Mutations in a minibinder designed against CheW

The target was the purine-binding chemotaxis protein CheW from Enterocloster.

Target sequence: MQADYERELLGFTGRERNYAVELSYVEEICFDIKISKIPCLPHYFIGMFHYRGAILPVAQLEEQSKDEQKRQVLLVLSCNGYRLGVVIPGDPYVISFEELKRIEHPEQPEFEGVWKVQDILRAGRGLTFLLDVEKTVEAMVIYK

Starting binder sequence: EKYLKIDVDGYNVVVEGYEEDDKIIVEIYVYDEDGNVLYDQLVFDKDTPPEQIIFAILETANDLLRELRRRR

Predicted structure:
């Protein structure tokens, strides 16, 4: 049951790349959000988000245009007791296990900021960067 | 000097930061509606990655929120 669910991905398409995360890390998809901006941060962090009585950091994969900022969609990712908000471009879509084909093994691309990549797949809308949520969150935590 | 103010369920969270020598000092206050306050301070080396600073600040703020709620 959980193993089948953990193989499904949530995909989303940016201006530069297609991305996905394992669906098991997605706690909630939030619409019509209000992000409190934090000045002087690296561009991959845009602020914080009040979520169920807590404050979450909010990251982005690509800088959003003013039009995109009017209709932001936020993923609440949960991993090992930590939560991270991610503003994504466009509406997300489910990529089922039957649509996944591992067809390339390129060198791990370098992203600016905090994002780690687990693999590159042919899924959904073509070549898709599967983000490594666990390693991404682990890189942010000081207290081990 | 940088600061952040946010309202969380009627609590006000205030974060202030400044640099001193080779350190980054961050002060975090959480206020309830009755004026009660909790406070904590974080100290980082200047070369601490920003993402780690942000995570530590928010973890601390959430701890103070939980503690202030628990006292009610």
């Amino acid at each position: 049951m959980q193993a089948d669910y953990e193989r499904e991905l949530l995909g989303f398409t940016g201006r530069e790349r297609n991305y996905a995360v394992e669906l098991s890390y997605v706690e909630e998809i939030c619409f019509d959000i209000k992000i409190s901006k934090i000045p002087c941060l690296p561009h991959y962090f845009i602020g914080m988000f009040h979520y169920r009585g807590a404050i979450l950091p909010v990251a982005q994969l690509e800088e959003q245009s003013k039009d995109e900022q009017k209709r932001q969609v936020l993923l609440v990712l949960s991993c090992n007791g930590y939560r991270l908000g991610v503003v994504i471009p466009g509406d997300p879509y489910v990529i089922s296990f039957e649509e996944l084909k591992r067809i390339e093994h390129p060198e791990q691309p370098e992203f600016e900021g905090v994002w780690k990549v687990q693999d590159i797949l042919r899924a959904g809308r073509g070549l898709t960067f599967l983000l490594d949520v666990e390693k991404t969150v682990e890189a942010m935590v000081i207290y081990k | 000097e940088k600061y952040l103010k946010i309202d969380v369920d009627g609590y006000n969270v205030v974060v202030e930061g400044y640099e001193e020598d080779d350190k980054i000092i961050v002060e975090i206050y959480v206020y309830d509606e009755d004026g009660n306050v909790l406070y904590d301070q974080l100290v980082f080396d200047k070369d601490t990655p920003p993402e780690q600073i942000i995570f530590a600040i928010l973890e601390t703020a959430n701890d103070l929120l939980r503690e202030l709620r628990r006292r009610r």

All structures and binding outcomes here were computed, and none was tested by experiment.

The first variant, Y3F/F55Q, was strongly disfavored by the calculation. In the binder's helix, F55 had rested against target residues P57, Y82, M140 and V141, whereas Y3, in its first strand, had only grazed target P39. The variant could not be placed reliably on CheW. Putting a polar amide on that hydrophobic patch was the likelier cause, although the mutations were not separated.

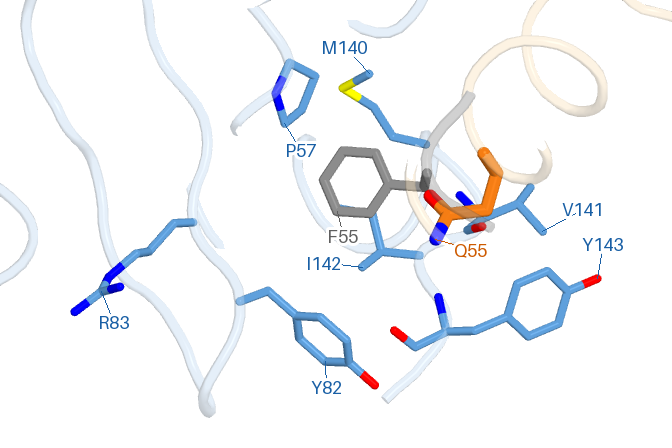
F55Q near target P57, Y82, M140 and V141, with the old side chain gray, the new one orange and target residues blue. Throughout, dashed lines are the polar contacts of just the one model drawn; the text counts only contacts that most of the models share.

E51V/I54N, also in the helix, was expected to be a much weaker binder than the starting design. Binder E51 had hydrogen-bonded to target Y44 and touched F45, V114 and M140, while binder I54 had met target L41. Again no dependable complex emerged. Asparagine was a poor chemical match for a leucine neighbor, but either mutation could have contributed.

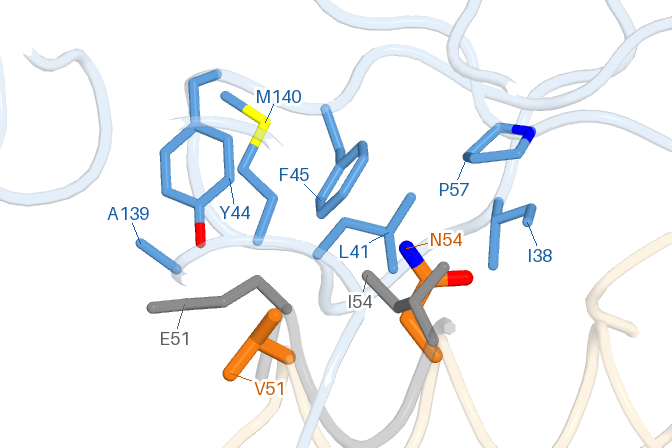
E51V/I54N with target L41, Y44, F45 and M140.

The calculation strongly favored L58A, which became the parent sequence for further mutation. Leucine at this helix position had contacted target M48, I55, L56 and P57; alanine kept M48 and P57. Meanwhile binder L4 and I6 reached target S36, and binder I57 reached target M48. The smaller side chain probably let the helix and first strand settle more closely onto CheW.

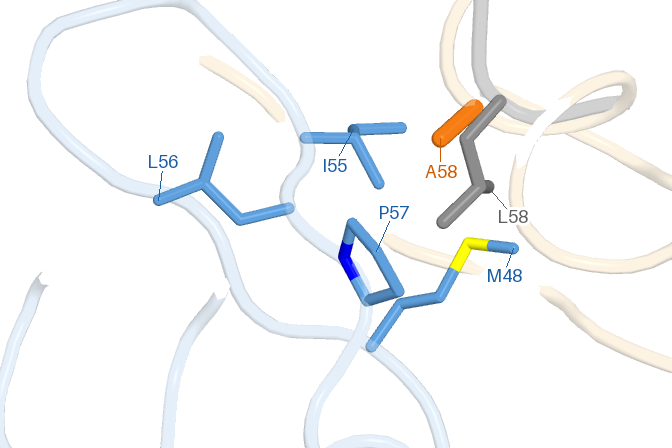
L58A beside target M48, I55, L56 and P57.

With E51V/Q52R, predicted binding was far weaker than for this parent sequence. Valine retained target V114 and M140 but lost F45. Arginine kept the glutamine's contact with target M140, adding Y143 and a hydrogen bond to the A139 backbone. Farther along the helix, binder E59 left target Y82. The added contacts evidently did not compensate, and neither mutation could be blamed alone.

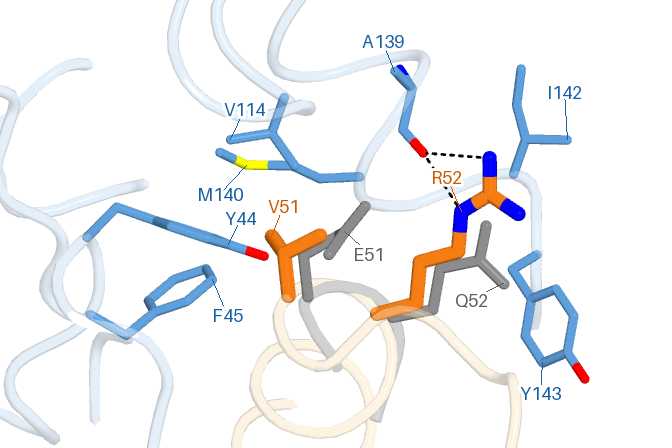
E51V/Q52R among target F45, V114, A139, M140 and Y143.

I6S/I57V was disfavored. In the first strand, I6 had lain against target S36, H50 and I55, where serine made no lasting contact. Valine in the helix touched target I38 instead of M48, and binder L4 lost target I38. Although the helix gained contacts elsewhere, the loss of nonpolar bulk from the strand plausibly outweighed them.

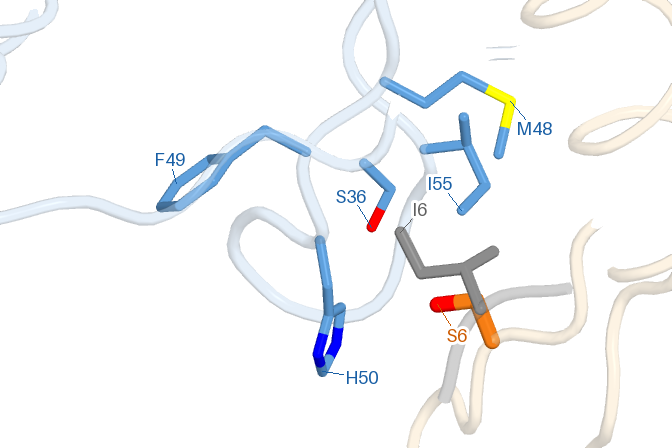
I6S near target S36, H50 and I55.

K5E/I54L was expected to be a stronger binder and became the parent sequence. In the first strand, K5 had only brushed target S36, and glutamate had no steady partner. In the helix, leucine kept target M48 and P57 while exchanging L41 and F45 for G47 and V58. Binder P50, Q52 and F55 also gained target Y44, V114 and L84, respectively. This suggested a better-seated helix, though the charge reversal might also have helped.

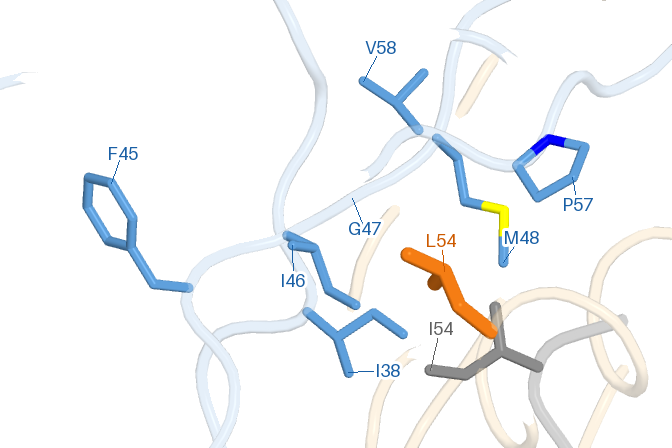
I54L with target G47, M48, P57 and V58.

The next variant, A58L/A61W, was heavily disfavored. Both helix alanines had faced target I55, with binder A58 also touching target M48 and P57. With the larger residues, no credible arrangement of the complex was found. Crowding was a reasonable inference, consistent with the earlier gain from L58A, although the tryptophan's own effect was not isolated.

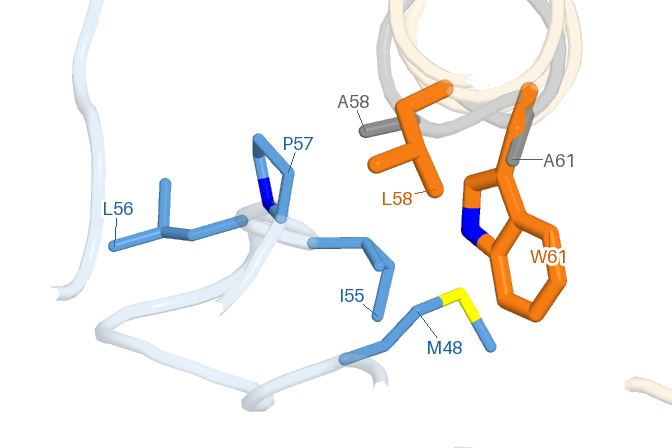
A58L/A61W beside target M48, I55, L56 and P57.

L4F left predicted binding essentially unchanged and was not retained. Leucine in the first strand had touched target S36, K37, I38 and M48; phenylalanine touched I38, M48 and I55. Binder I6 traded target M48 for F49 and H50, binder D7 lost its backbone hydrogen bond to target H50, and binder V8 left target I55. Gains and losses apparently balanced.

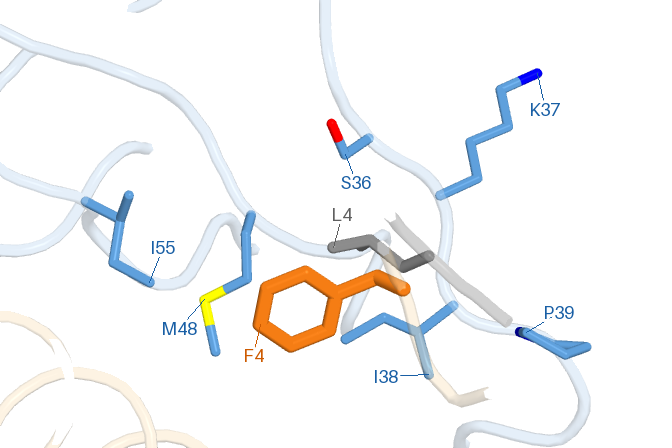
L4F among target S36, K37, I38, M48 and I55.

L4F/E51G was favored by the calculation, and both mutations entered the parent sequence. Phenylalanine made the same contacts as in the preceding variant. In the helix, E51 had touched target V114 and M140 and hydrogen-bonded to W115, whereas glycine only skimmed F45, M140 and V141. The binder shifted, and its E5 backbone gained a hydrogen bond to target S36. Since L4F alone had been neutral, E51G appeared decisive, at least alongside F4, perhaps because removing the side chain allowed the shift.

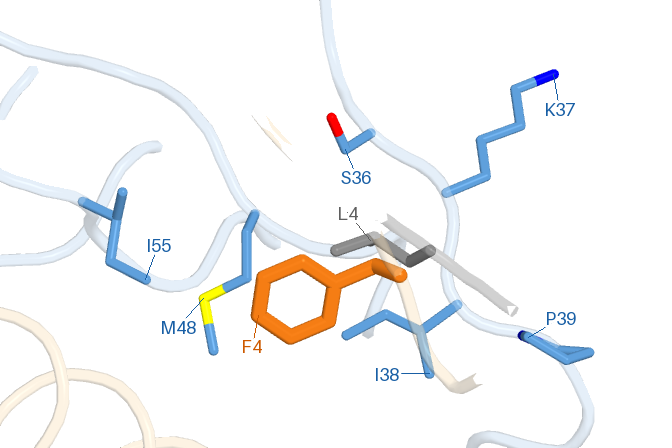
L4F, as part of L4F/E51G, with target I38, M48 and I55.

A much weaker binder was expected from E5Y/I6Q. In the first strand, position 5 lost its backbone hydrogen bond to target S36. Glutamine bonded to S36 instead and touched target K34, but gave up the isoleucine's packing against F49, H50 and I55. Binder F4 also lost target I38, and binder A58 lost target M48 and P57. As with I6S, a polar residue seemed ill suited to position 6, though neither mutation was tested alone.

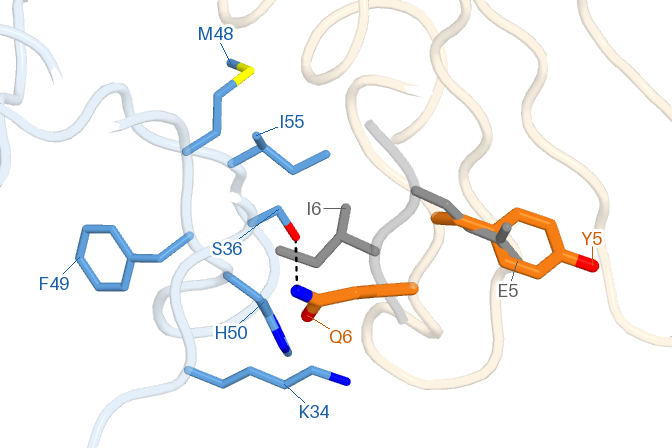
E5Y/I6Q near target K34, S36, F49, H50 and I55.

The calculation disfavored K2A. This lysine near the start of the first strand had no persistent target contact in the parent sequence, and alanine came only marginally within reach of target I38 and P39. The contacts did not explain the result.

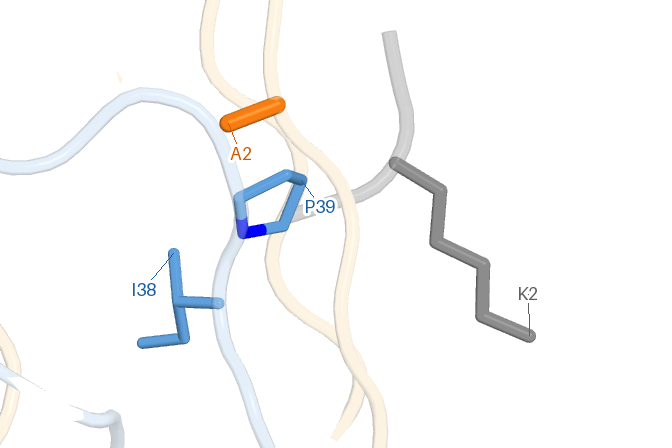
K2A near target I38 and P39, with the old binder laid onto the new pose.

V13I/E59D was neither favored nor disfavored, so the parent sequence stood. In the second strand, isoleucine firmed up the valine's glancing contact with target I55, and binder F4 gained target S36. Neither acidic residue at helix position 59 engaged CheW steadily. The extra packing brought no evident benefit.

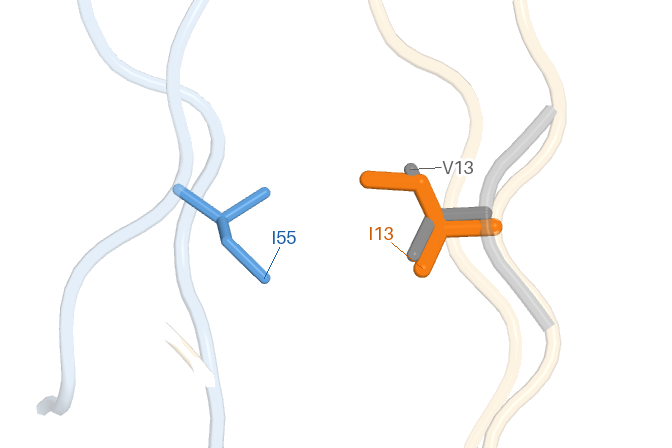
V13I beside target I55.

F4M/I24L was expected to bind more weakly. Methionine kept target I38 and M48 and added S36, but lost the ring's contact with I55. Position 24, in the third strand, had no regular target partner before or after. A flexible chain may have filled the site less well than phenylalanine in the shifted binder, although an effect of I24L on the fold remained possible.

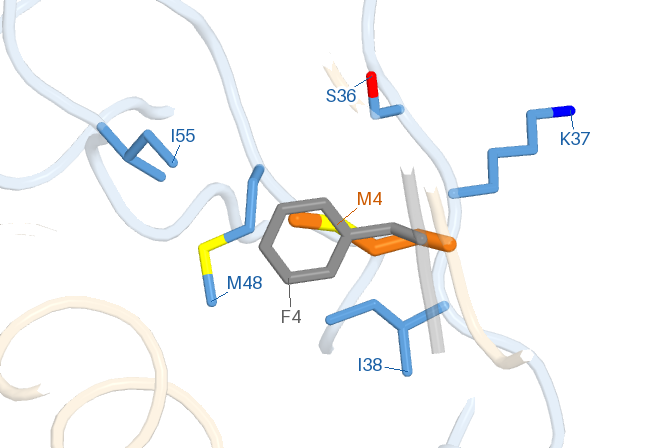
F4M with target S36, I38, M48 and I55.

Q52L/F55Q was disfavored as well. Leucine settled against target V141, which binder Q52 had scarcely reached. However, the packing of binder F55 against target P57, Y82, L84 and V141 gave way to faint glutamine contacts with P57, Y82, R83 and L84. Together with the first variant, this pointed to a need for a large hydrophobic residue here, without isolating F55Q.

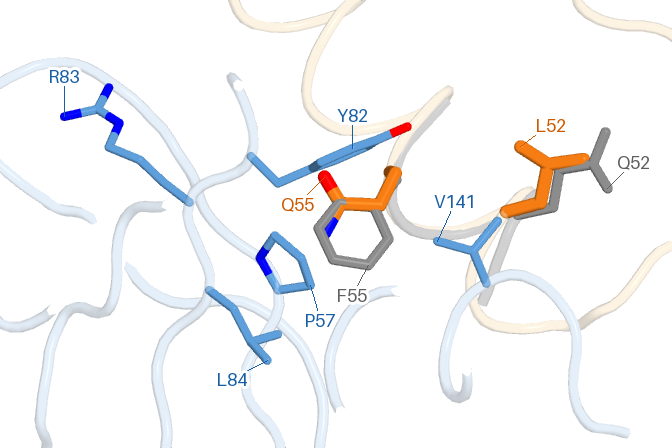
Q52L/F55Q among target P57, Y82, R83, L84 and V141.

The calculation was indifferent to D63A, which was not carried forward. Neither aspartate nor alanine at this helix position held a contact with CheW, consistent with a charge that contributed little to recognition.

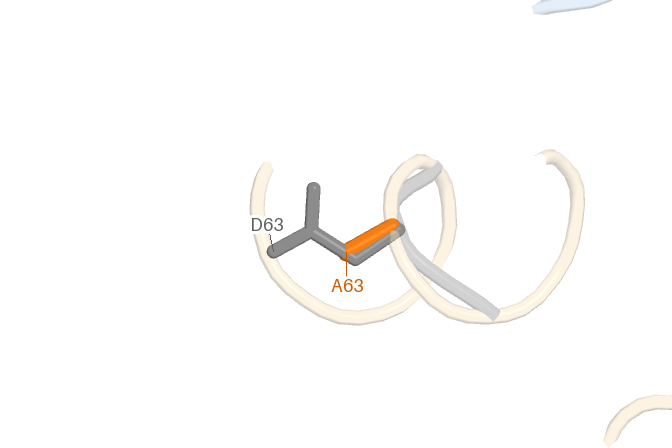
D63A, with no target residue close enough to be drawn.

For F4M/D45P, the expectation was a weaker binder. Methionine again exchanged target I55 for S36, and this time binder A58 lost target P57. Position 45 had no stable target contact with either residue, but proline could have distorted the fourth strand. Two setbacks involving F4M supported, without proving, a preference for the aromatic ring.

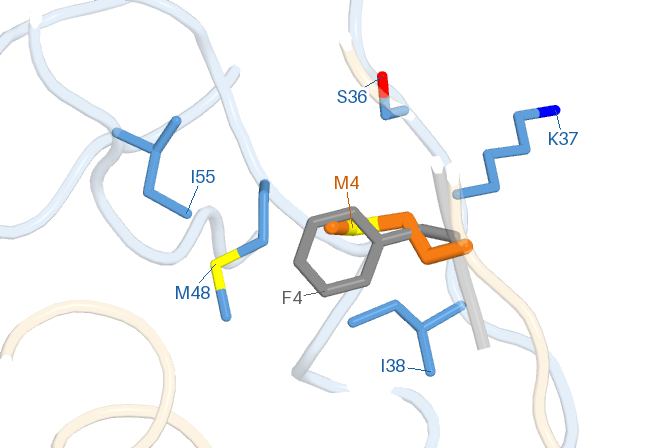
F4M, as part of F4M/D45P, near target S36, I38, M48 and I55.

E5L/Q52H was disfavored relative to the parent sequence. Binder Q52 had lightly touched target M140 and V141; histidine packed against V141 and formed a backbone-to-backbone hydrogen bond with it. In the first strand, however, leucine merely grazed target S36, and the backbone bond made by binder E5 disappeared. That loss may have outweighed the gain, but the two effects were not separated.

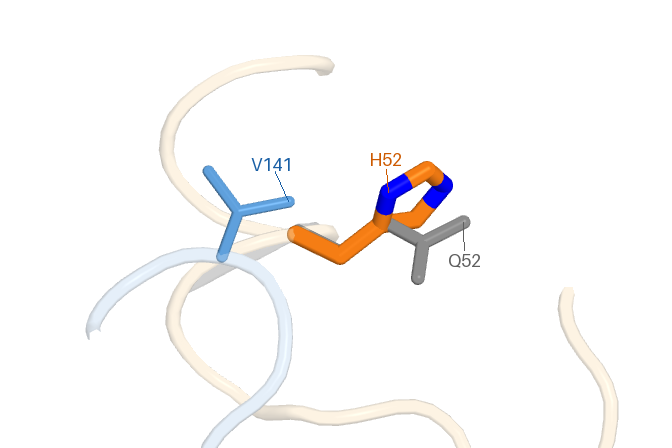
Q52H beside target V141.

The best design overall was therefore the one carrying L4F/K5E/E51G/I54L/L58A. It was expected to be a much stronger binder than the starting design, and its interface was predicted with confidence.

Final binder sequence: EKYFEIDVDGYNVVVEGYEEDDKIIVEIYVYDEDGNVLYDQLVFDKDTPPGQILFAIAETANDLLRELRRRR

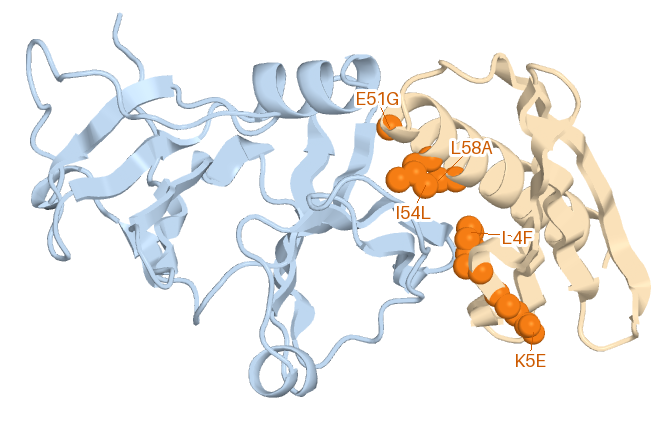
The whole final complex, with the target pale blue, the binder pale orange and side chains that differ from the start as orange spheres.

Against CheW, the predictions favored a strand and a helix that together covered the hydrophobic surface around target M48, I55 and P57. The binder's first strand did best with substantial nonpolar residues: F4 against target I38, M48 and I55, and I6 against target F49, H50 and I55. Its helix combined an aliphatic L54, against target L41, F45 and M48, with an aromatic F55, against target P57, Y82, L84 and V141. Small residues completed the fit, namely alanine at binder position 58, glycine at 51 alongside F4, and possibly alanine at 61. Around this core, the binder's E5 backbone hydrogen-bonded to target S36, its N62 and R69 bonded to the backbones of target I55 and G53, and its D47 formed a salt bridge with target K144.

The calculations argued against bulk at binder position 58 and, on the evidence of paired mutations, against polar residues at 6, 54 and 55 or methionine at 4. Added contacts alone did not ensure stronger predicted binding, and the largest gain came from making one side chain smaller.